Redesign of a minibinder against RnpM

The target was RnpM, an RNase P modulator from Pseudoramibacter alactolyticus. The site combined strand, loop and helix residues with the C-terminal tail, and the binder was an 88-residue helical miniprotein. Nothing was tested at the bench: structures and effects on binding all came from a model.

Target sequence: MMKKIPMRTCIACKEKQPKKDLIRIVYNETEGLTYDLTGKKNGRGAYICQNLQCLDKLKKETIQSALKQSIGNEAFDQLIVALRKEIQPM

Starting binder: SEKERLERIVNKLKSEALKALKEAEKYGLSKEIERIKNRLNFNFSFAKRLLELNELDNVKDPIKTIIDSIIEVRKLTAERIKELKALQ

The predicted pose of the binder on its target:
Amino acid sequence: MMKKIPMRTCIACKEKQPKKDLIRIVYNETEGLTYDLTGKKNGRGAYICQNLQCLDKLKKETIQSALKQSIGNEAFDQLIVALRKEIQPM
Amino acid sequence: SEKERLERIVNKLKSEALKALKEAEKYGLSKEIERIKNRLNFNFSFAKRLLELNELDNVKDPIKTIIDSIIEVRKLTAERIKELKALQ
């Protein structure tokens, strides 16, 4: 049996990481552009590392391409503010 | 209350995580634990926010990840100590 470690590619740094080391970003009609802490939100997922280096590299166009969805500037800015709050040192 | 119980669990886990991280760093594992440290930081922030929002059913998810991450750090430290003893 092959070892099962769920892996995804970070859309910022393009490195494969275990899914538990990534934050899932989704778009759906109900919630708009948001991050998904449970993995249960509807929509196509895009993943980013849990560090500020990758967050600071993230561009709106990268999210649009990964989610196949047009994203407004305000929605993008709100996502970045929210993600920055979640990526805090202990 | 259930909220207070979960808050105590999260606080205890934070103490355990900081202890485990400090020990790993003592044995020169700072680079090896970097992603685990980020994962712990993220999930403690997640747990704190869920508690603040009274979304208690969902707190179990970051708690499980935190526990698994502490175990992972401790395993790496144990392996490093075993390696160092083998060199003596």
């Amino acid at each position: 049996m092959m070892k099962k470690i769920p892996m995804r590619t970070c859309i910022a740094c393009k490195e494969k990481q275990p899914k538990k080391d990534l934050i899932r970003i989704v778009y759906n009609e109900t919630e708009g552009l948001t991050y998904d802490l449970t993995g249960k939100k509807n929509g196509r997922g895009a993943y980013i590392c849990q560090n500020l280096q990758c967050l600071d590299k993230l561009k709106k166009e990268t999210i649009q391409s990964a989610l196949k969805q047009s994203i407004g500037n305000e929605a993008f800015d709100q996502l970045i503010v929210a993600l920055r709050k979640e990526i805090q040192p202990m | 209350s259930e909220k207070e119980r979960l808050e105590r669990i999260v606080n205890k886990l934070k103490s355990e995580a900081l202890k485990a991280l400090k020990e790993a760093e003592k044995y020169g594992l700072s680079k090896e634990i970097e992603r685990i440290k980020n994962r712990l930081n993220f999930n403690f922030s997640f747990a704190k926010r869920l508690l603040e929002l009274n979304e208690l059913d969902n707190v179990k998810d970051p708690i499980k990840t935190i526990i698994d991450s502490i175990i992972e750090v401790r395993k790496l430290t144990a392996e490093r100590i075993k390696e160092l003893k083998a060199l003596q």

The binder's second helix lay across the site. Its Arg35 and Arg39 formed salt bridges with target Glu15 and Asp21, its Phe42 rested against target Ile23, Leu37, Gln50 and Glu86, and its Phe44 met the terminal target residue, Met90. Each candidate made replacements in the incumbent, the best binder so far, and was compared with it.

Candidate 1. Leu21→Phe was predicted to weaken binding. In the first helix, leucine had only grazed target Met90, whereas the larger ring lay against it. The added contact did not explain the loss, and leucine stayed.

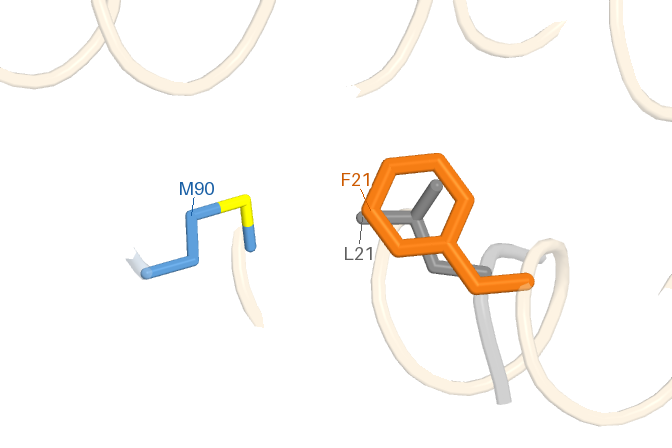
Leu21→Phe beside target Met90, with the old side chain gray, the new one orange and target residues blue. In every panel, a dashed line is a polar contact in that particular model; a bond that most other predictions lack is treated as absent in the text.

Candidate 2. Phe46→Asn was predicted to strengthen binding and became the incumbent. Both side chains touched target Leu37 from the second helix, so the contacts left the gain unexplained. Possibly a small amide suited this partly polar surface, near target Glu86, better than a bulky ring.

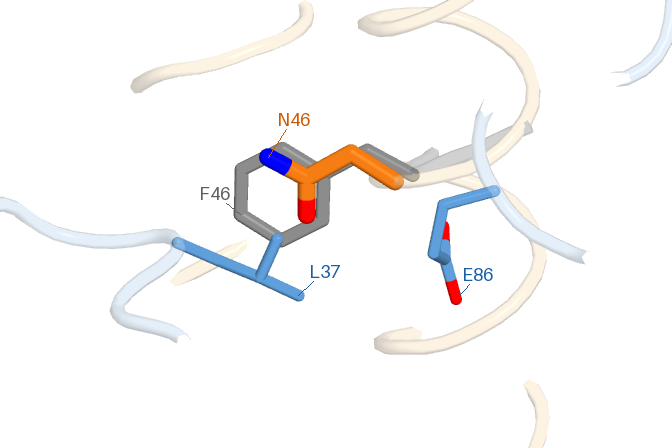
Phe46→Asn with target Leu37 and Glu86.

Candidate 3. Leu21→Phe + Phe44→Leu + Glu72→Gly weakened predicted binding greatly. Both new hydrophobic side chains reached target Met90, but glycine removed the third helix's salt bridge to target Lys20. Binder Asn41 also lost its hydrogen bond to the target Met90 backbone. Despite some new contacts elsewhere, the set was dropped, with no single cause established.

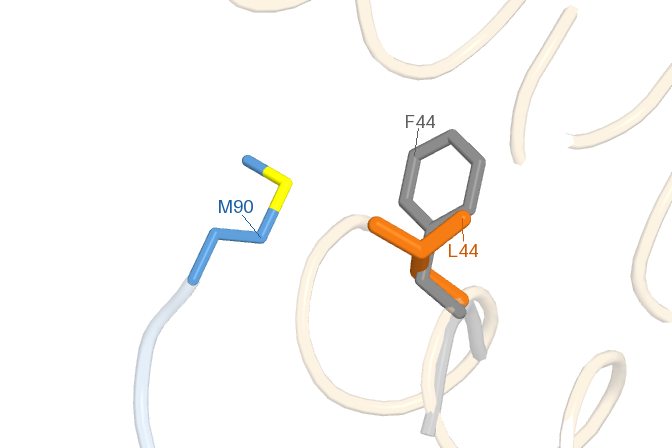
Phe44→Leu next to target Met90.

Candidate 4. With Phe44→Met, binding was predicted to strengthen, and the replacement was kept. Methionine preserved the second helix's contact with target Met90, which now also touched binder Ala17 and Leu18. The flexible, unbranched side chain may have let the target's tail settle between the two helices.

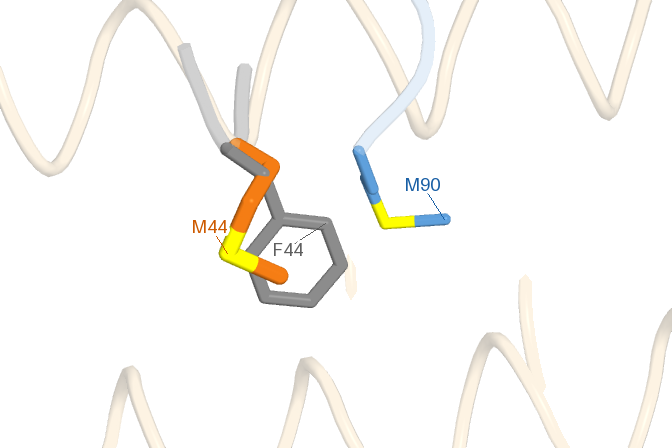
Phe44→Met next to target Met90.

Candidate 5. Glu55→Lys left predicted binding essentially unchanged. Neither side chain made lasting contact with the target from this loop, consistent with a tolerated charge reversal, although binder Asn58 lost touch with target Thr38. The incumbent stood.

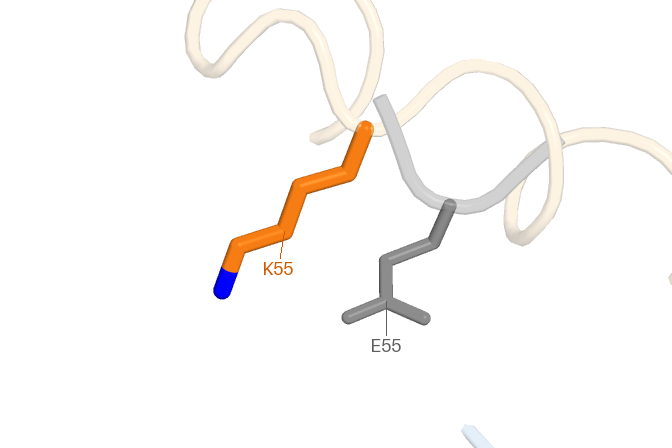
Glu55→Lys, with no target residue near enough to draw.

Candidate 6. Asn58→Asp + Pro62→Ile + Ile66→Leu, all in the third helix, was predicted to strengthen binding and took over as incumbent. Asp58 touched target Thr38 more lightly than asparagine had, Ile62 newly brushed target Leu37, and position 66 stayed out of contact. In the second helix, binder Phe42 gained target Tyr35 and Ile87 as partners, and binder Asn46 formed a hydrogen bond to that tyrosine. The trio may have seated this helix better, but credit could not be divided.

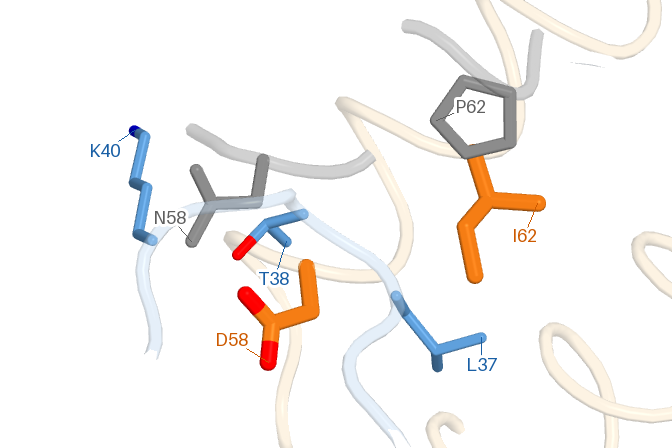
Asn58→Asp and Pro62→Ile with target Leu37, Thr38 and Lys40.

Candidate 7. Glu72→Asn was predicted to weaken binding sharply. Glutamate had paired with target Lys20, and the shorter, neutral amide found no partner. Together with the glycine in candidate 3, this suggested a need for negative charge with enough reach. Glu72 was retained.

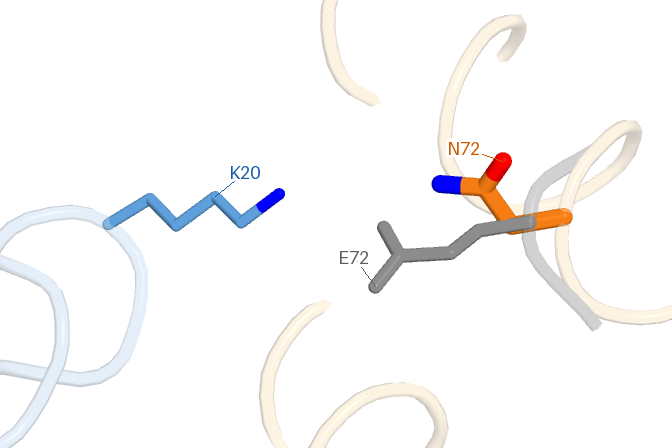
Glu72→Asn near target Lys20.

Candidate 8. For Lys14→Asn + Leu18→Pro + Phe42→Leu, the prediction was much weaker binding, and the model could not place the binder reliably. Binder Lys14 and Leu18 had flanked target Met90, while Phe42 had filled a pocket lined by target Ile23, Tyr35, Leu37, Gln50, Leu83, Glu86 and Ile87. Leucine might have underfilled that pocket, or proline might have broken the first helix. None was kept.

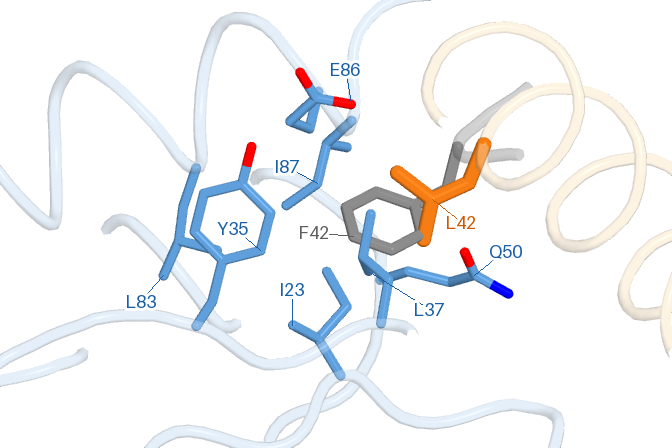
Phe42→Leu among target Ile23, Tyr35, Leu37, Gln50, Leu83, Glu86 and Ile87.

Candidate 9. Lys14→Phe + Ala17→Tyr + Arg35→Ser also weakened predicted binding severely, leaving the binder's position uncertain. Two aromatic rings could have crowded target Met90, which binder Lys14 and Ala17 had touched. Serine was probably too short to reproduce arginine's hydrogen bond to target Gln17 or its contact with target Asp21. The incumbent remained.

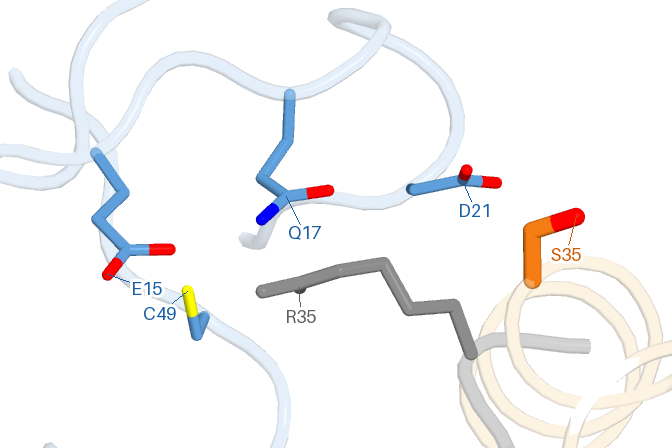
Arg35→Ser with target Glu15, Gln17 and Asp21.

Candidate 10. Arg49→Ala was predicted to weaken binding. From the second helix, arginine had made both a hydrogen bond to target Tyr35 and a salt bridge to target Glu86. Alanine only skimmed the glutamate. Losing these two polar links was the likely cost, and arginine stayed.

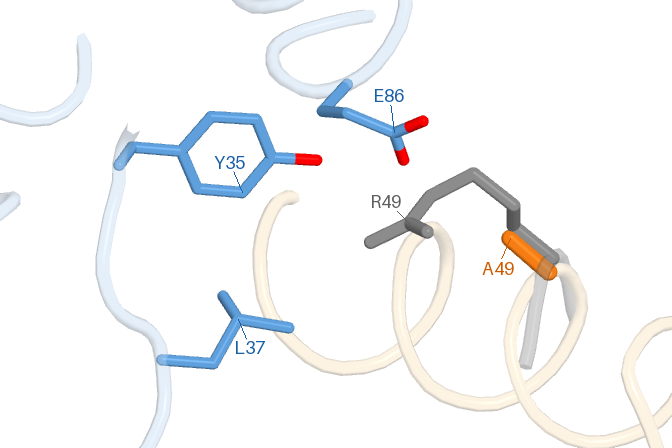
Arg49→Ala with target Tyr35, Leu37 and Glu86.

Candidate 11. Ala17→Pro + Arg35→Ser + Arg49→Ala gave a large predicted weakening, with no dependable arrangement of the complex. The set removed the arginines that had engaged target Gln17 and Asp21 on one side and Tyr35 and Glu86 on the other. It also put proline into the helix beside target Met90. The loss exceeded that from Arg49→Ala alone, so the other replacements probably contributed. All were discarded.

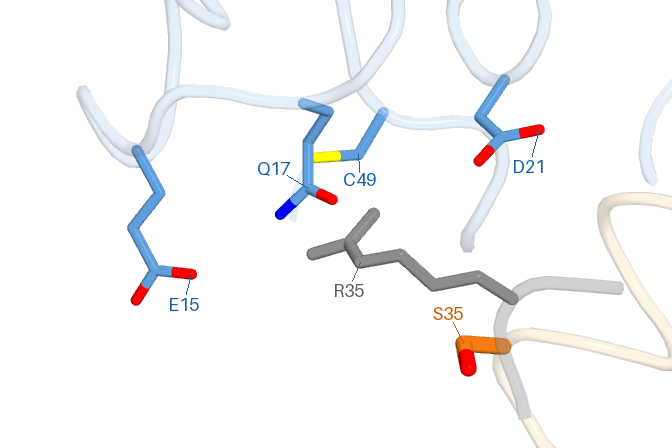
Arg35→Ser near target Glu15, Gln17 and Asp21.

Candidate 12. Arg35→Lys + Phe42→Val + Asp61→Gly was predicted to weaken binding substantially and was set aside. No trustworthy complex emerged, so explanations were tentative. Lysine kept the charge but lacked the guanidinium group for bonding to target Gln17, and valine offered the pocket far less volume than phenylalanine. Glycine removed a light contact with target Thr38 and may have loosened the third helix.

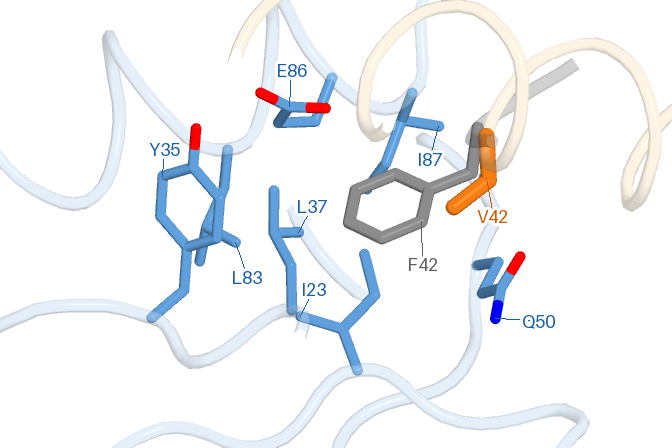
Phe42→Val among target Ile23, Tyr35, Leu37, Gln50, Leu83, Glu86 and Ile87.

Candidate 13. Predicted binding weakened greatly with Glu34→Ala + Asn38→Arg + Asn41→Glu, and the docking was unresolved. Binder Glu34 had made no persistent contact, but Asn38 had lain against target Gln50, where arginine may have been too large. Binder Asn41 had touched target Gln88 and Pro89 and bonded to the Met90 backbone. Glutamate lacks its hydrogen-bond donor and could have been repelled by the target's terminal carboxylate. The incumbent held.

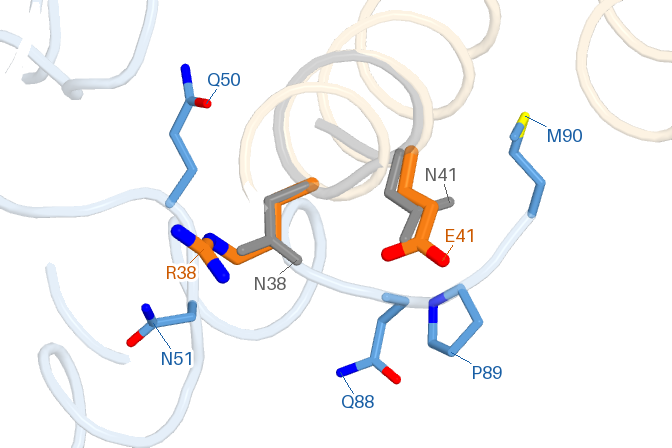
Asn41→Glu and Asn38→Arg, laid onto the earlier design's pose, with target Gln50, Gln88, Pro89 and Met90.

Candidate 14. Asn41→Glu + Met44→Leu + Arg49→Lys + Leu76→Ile was predicted to weaken binding heavily, although each replacement was modest. Glu41 touched target Pro89 and Met90 without the backbone hydrogen bond. Leu44 still met target Met90, but binder Lys14 and Ala17 no longer did. Lys49 only brushed target Tyr35 and Glu86, suggesting that positive charge alone could not stand in for arginine. Position 76 remained out of contact, and the set was dropped.

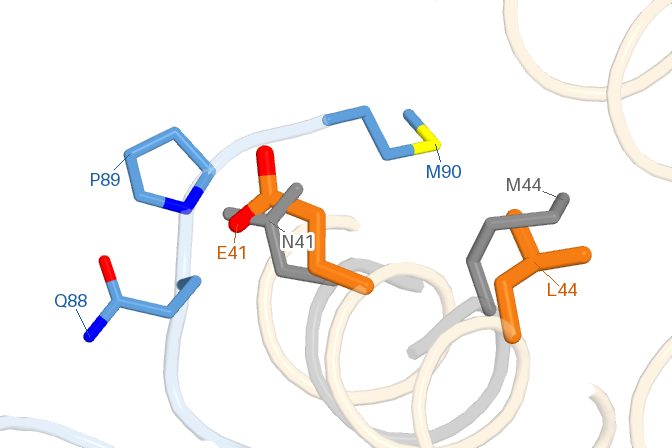
Asn41→Glu and Met44→Leu with target Gln88, Pro89 and Met90.

Candidate 15. Leu18→Lys + Asn38→Arg + Asn46→Phe + Ser69→Ala produced far weaker predicted binding and no credible placement. Lysine put a charge where leucine had met target Met90, and arginine again added bulk beside target Gln50. Phenylalanine could not supply asparagine's side-chain hydrogen bond to target Tyr35. Binder Ser69 had no regular target partner. The effects were inseparable, and nothing was carried forward.

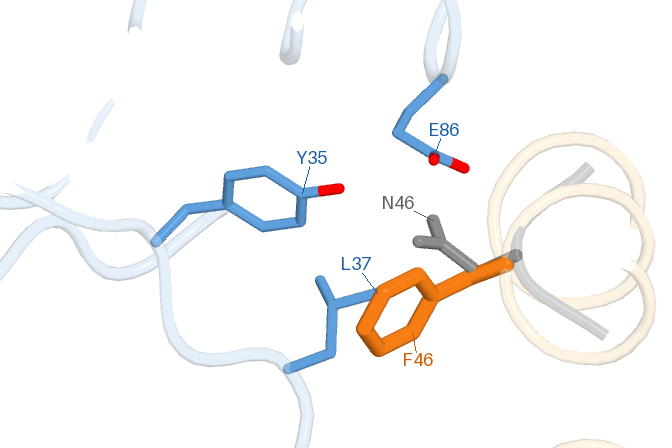
Asn46→Phe with target Tyr35, Leu37 and Glu86.

Candidate 16. Ile36→Val + Leu53→Glu + Glu55→Lys + Ser69→Ala was predicted to strengthen binding, giving a new incumbent. None of these positions held a sustained target contact before or after, so the interface offered no explanation. Glu55→Lys alone had been neutral in an earlier incumbent. An indirect effect on the fold was plausible, since alanine, for example, favors helices more than serine does.

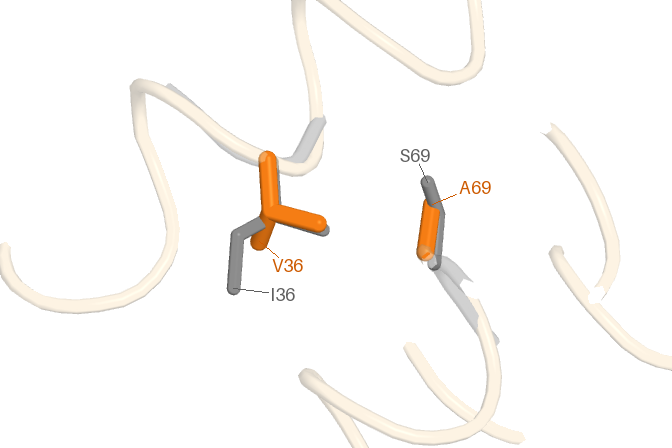
Ile36→Val and Ser69→Ala, with no target residue near enough to draw.

Candidate 17. Leu21→Asn + Asn38→Thr + Ser45→Asn + Asn46→Tyr weakened predicted binding considerably and was not adopted. Asn21 lost the faint contact with target Met90, while Thr38 still met target Gln50. Asn45 traded serine's hydrogen bond with target Glu86 for bonds to the backbone of target Glu86 and Gln88. Tyr46 leaned on target Tyr35 and Leu37 but lost both hydrogen bonds of that position. Binder Asn41 gained bonds to the tail, yet Arg35 lost its salt bridge to target Glu15, suggesting that the helix had shifted.

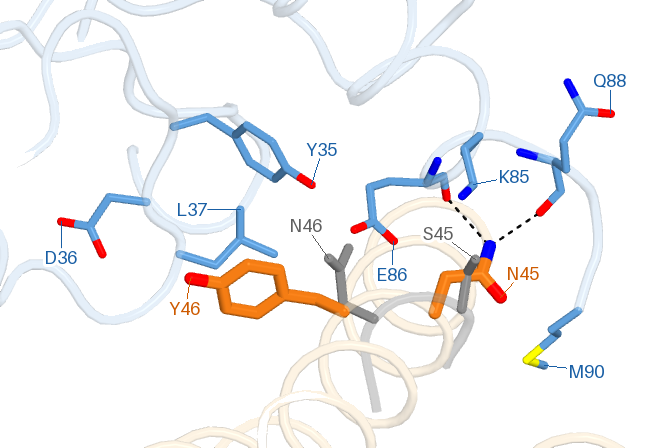
Asn46→Tyr and Ser45→Asn with target Tyr35, Leu37, Glu86 and Gln88.

Candidate 18. Asn46→Phe, restoring the starting residue, was predicted to weaken binding sharply. The ring kept contact with target Leu37, but the hydrogen bond to target Tyr35 and the binder backbone's bond to target Glu86 disappeared. Binder Phe42 also lost target Tyr35 and Leu83, and binder Asp61 lost a salt bridge to target Lys40. This single replacement suggested that a small polar residue let its neighbors fit closely too. Asn46 stayed.

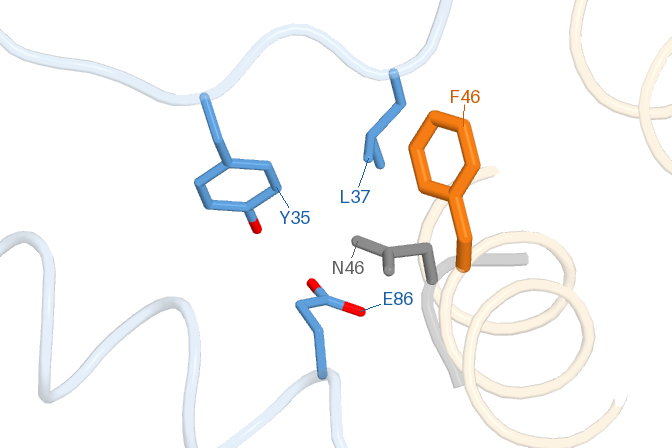
Asn46→Phe alone, with target Tyr35, Leu37 and Glu86.

Candidate 19. With Leu21→Phe + Asn41→Tyr + Asn46→Leu, binding was predicted to weaken greatly. Phe21 made no lasting contact this time, and Tyr41 touched target Met90 without bonding to its backbone. Leu46 preserved the target Leu37 contact and the backbone bond to target Glu86, but not the hydrogen bond to target Tyr35. Binder Phe42 again lost target Tyr35 and Leu83, hinting that polarity at position 46 mattered as well as size. The incumbent was unchanged.

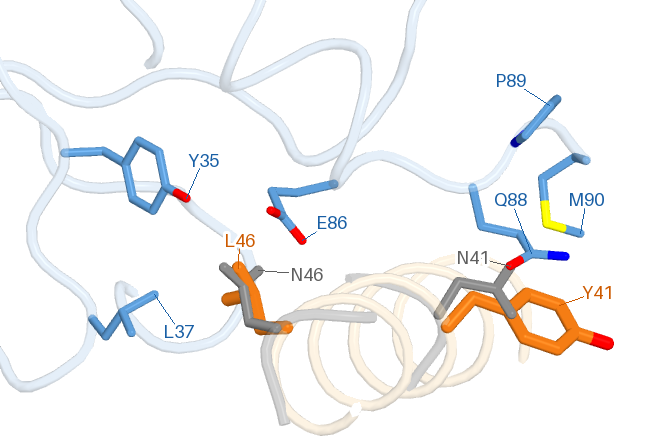
Asn46→Leu and Asn41→Tyr with target Tyr35, Leu37, Glu86, Pro89 and Met90.

Candidate 16 was the best overall, with a confidently modelled interface and much stronger predicted binding than the start. It carried Ile36→Val + Phe44→Met + Phe46→Asn + Leu53→Glu + Glu55→Lys + Asn58→Asp + Pro62→Ile + Ile66→Leu + Ser69→Ala.

Final binder: SEKERLERIVNKLKSEALKALKEAEKYGLSKEIERVKNRLNFNMSNAKRLLEENKLDDVKDIIKTLIDAIIEVRKLTAERIKELKALQ

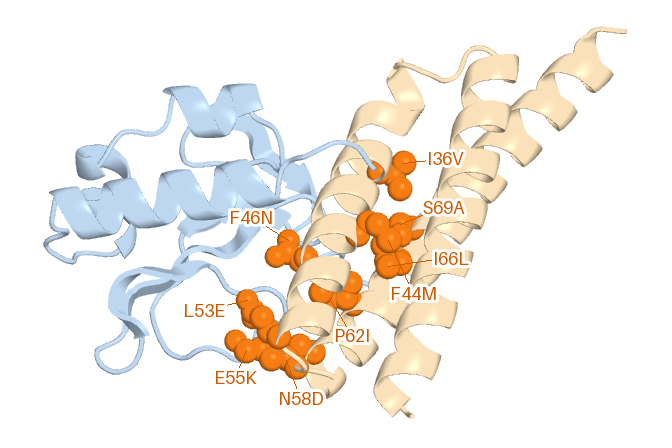
The final complex, with the target pale blue, the binder pale orange and side chains that differ from the start as orange spheres.

The predictions favored a second helix with one large hydrophobic anchor surrounded by well-matched polar groups. Single replacements gave the firmest support to four binder residues: a small amide at 46 for target Tyr35, arginine at 49 for target Tyr35 and Glu86, glutamate at 72 for target Lys20, and flexible methionine at 44 for target Met90.

Other preferences rested on combined replacements. On the binder, these were aromatic Phe42 in the pocket, Arg35 facing target Glu15 and Gln17, compact Asn38 beside target Gln50, Asn41 bonding to the tail's backbone, and Lys14, Ala17 and Leu18 around target Met90. Binder Arg39, Ser45 and Asp61 added polar links to target Asp21, Glu86 and Lys40, respectively, but none was tested alone.

The predictions argued against phenylalanine at binder positions 21, 44 and 46 and against removing the charges at 49 and 72. Less directly, they disfavored shrinking Phe42, exchanging the interface arginines for lysine, and placing proline in the first helix.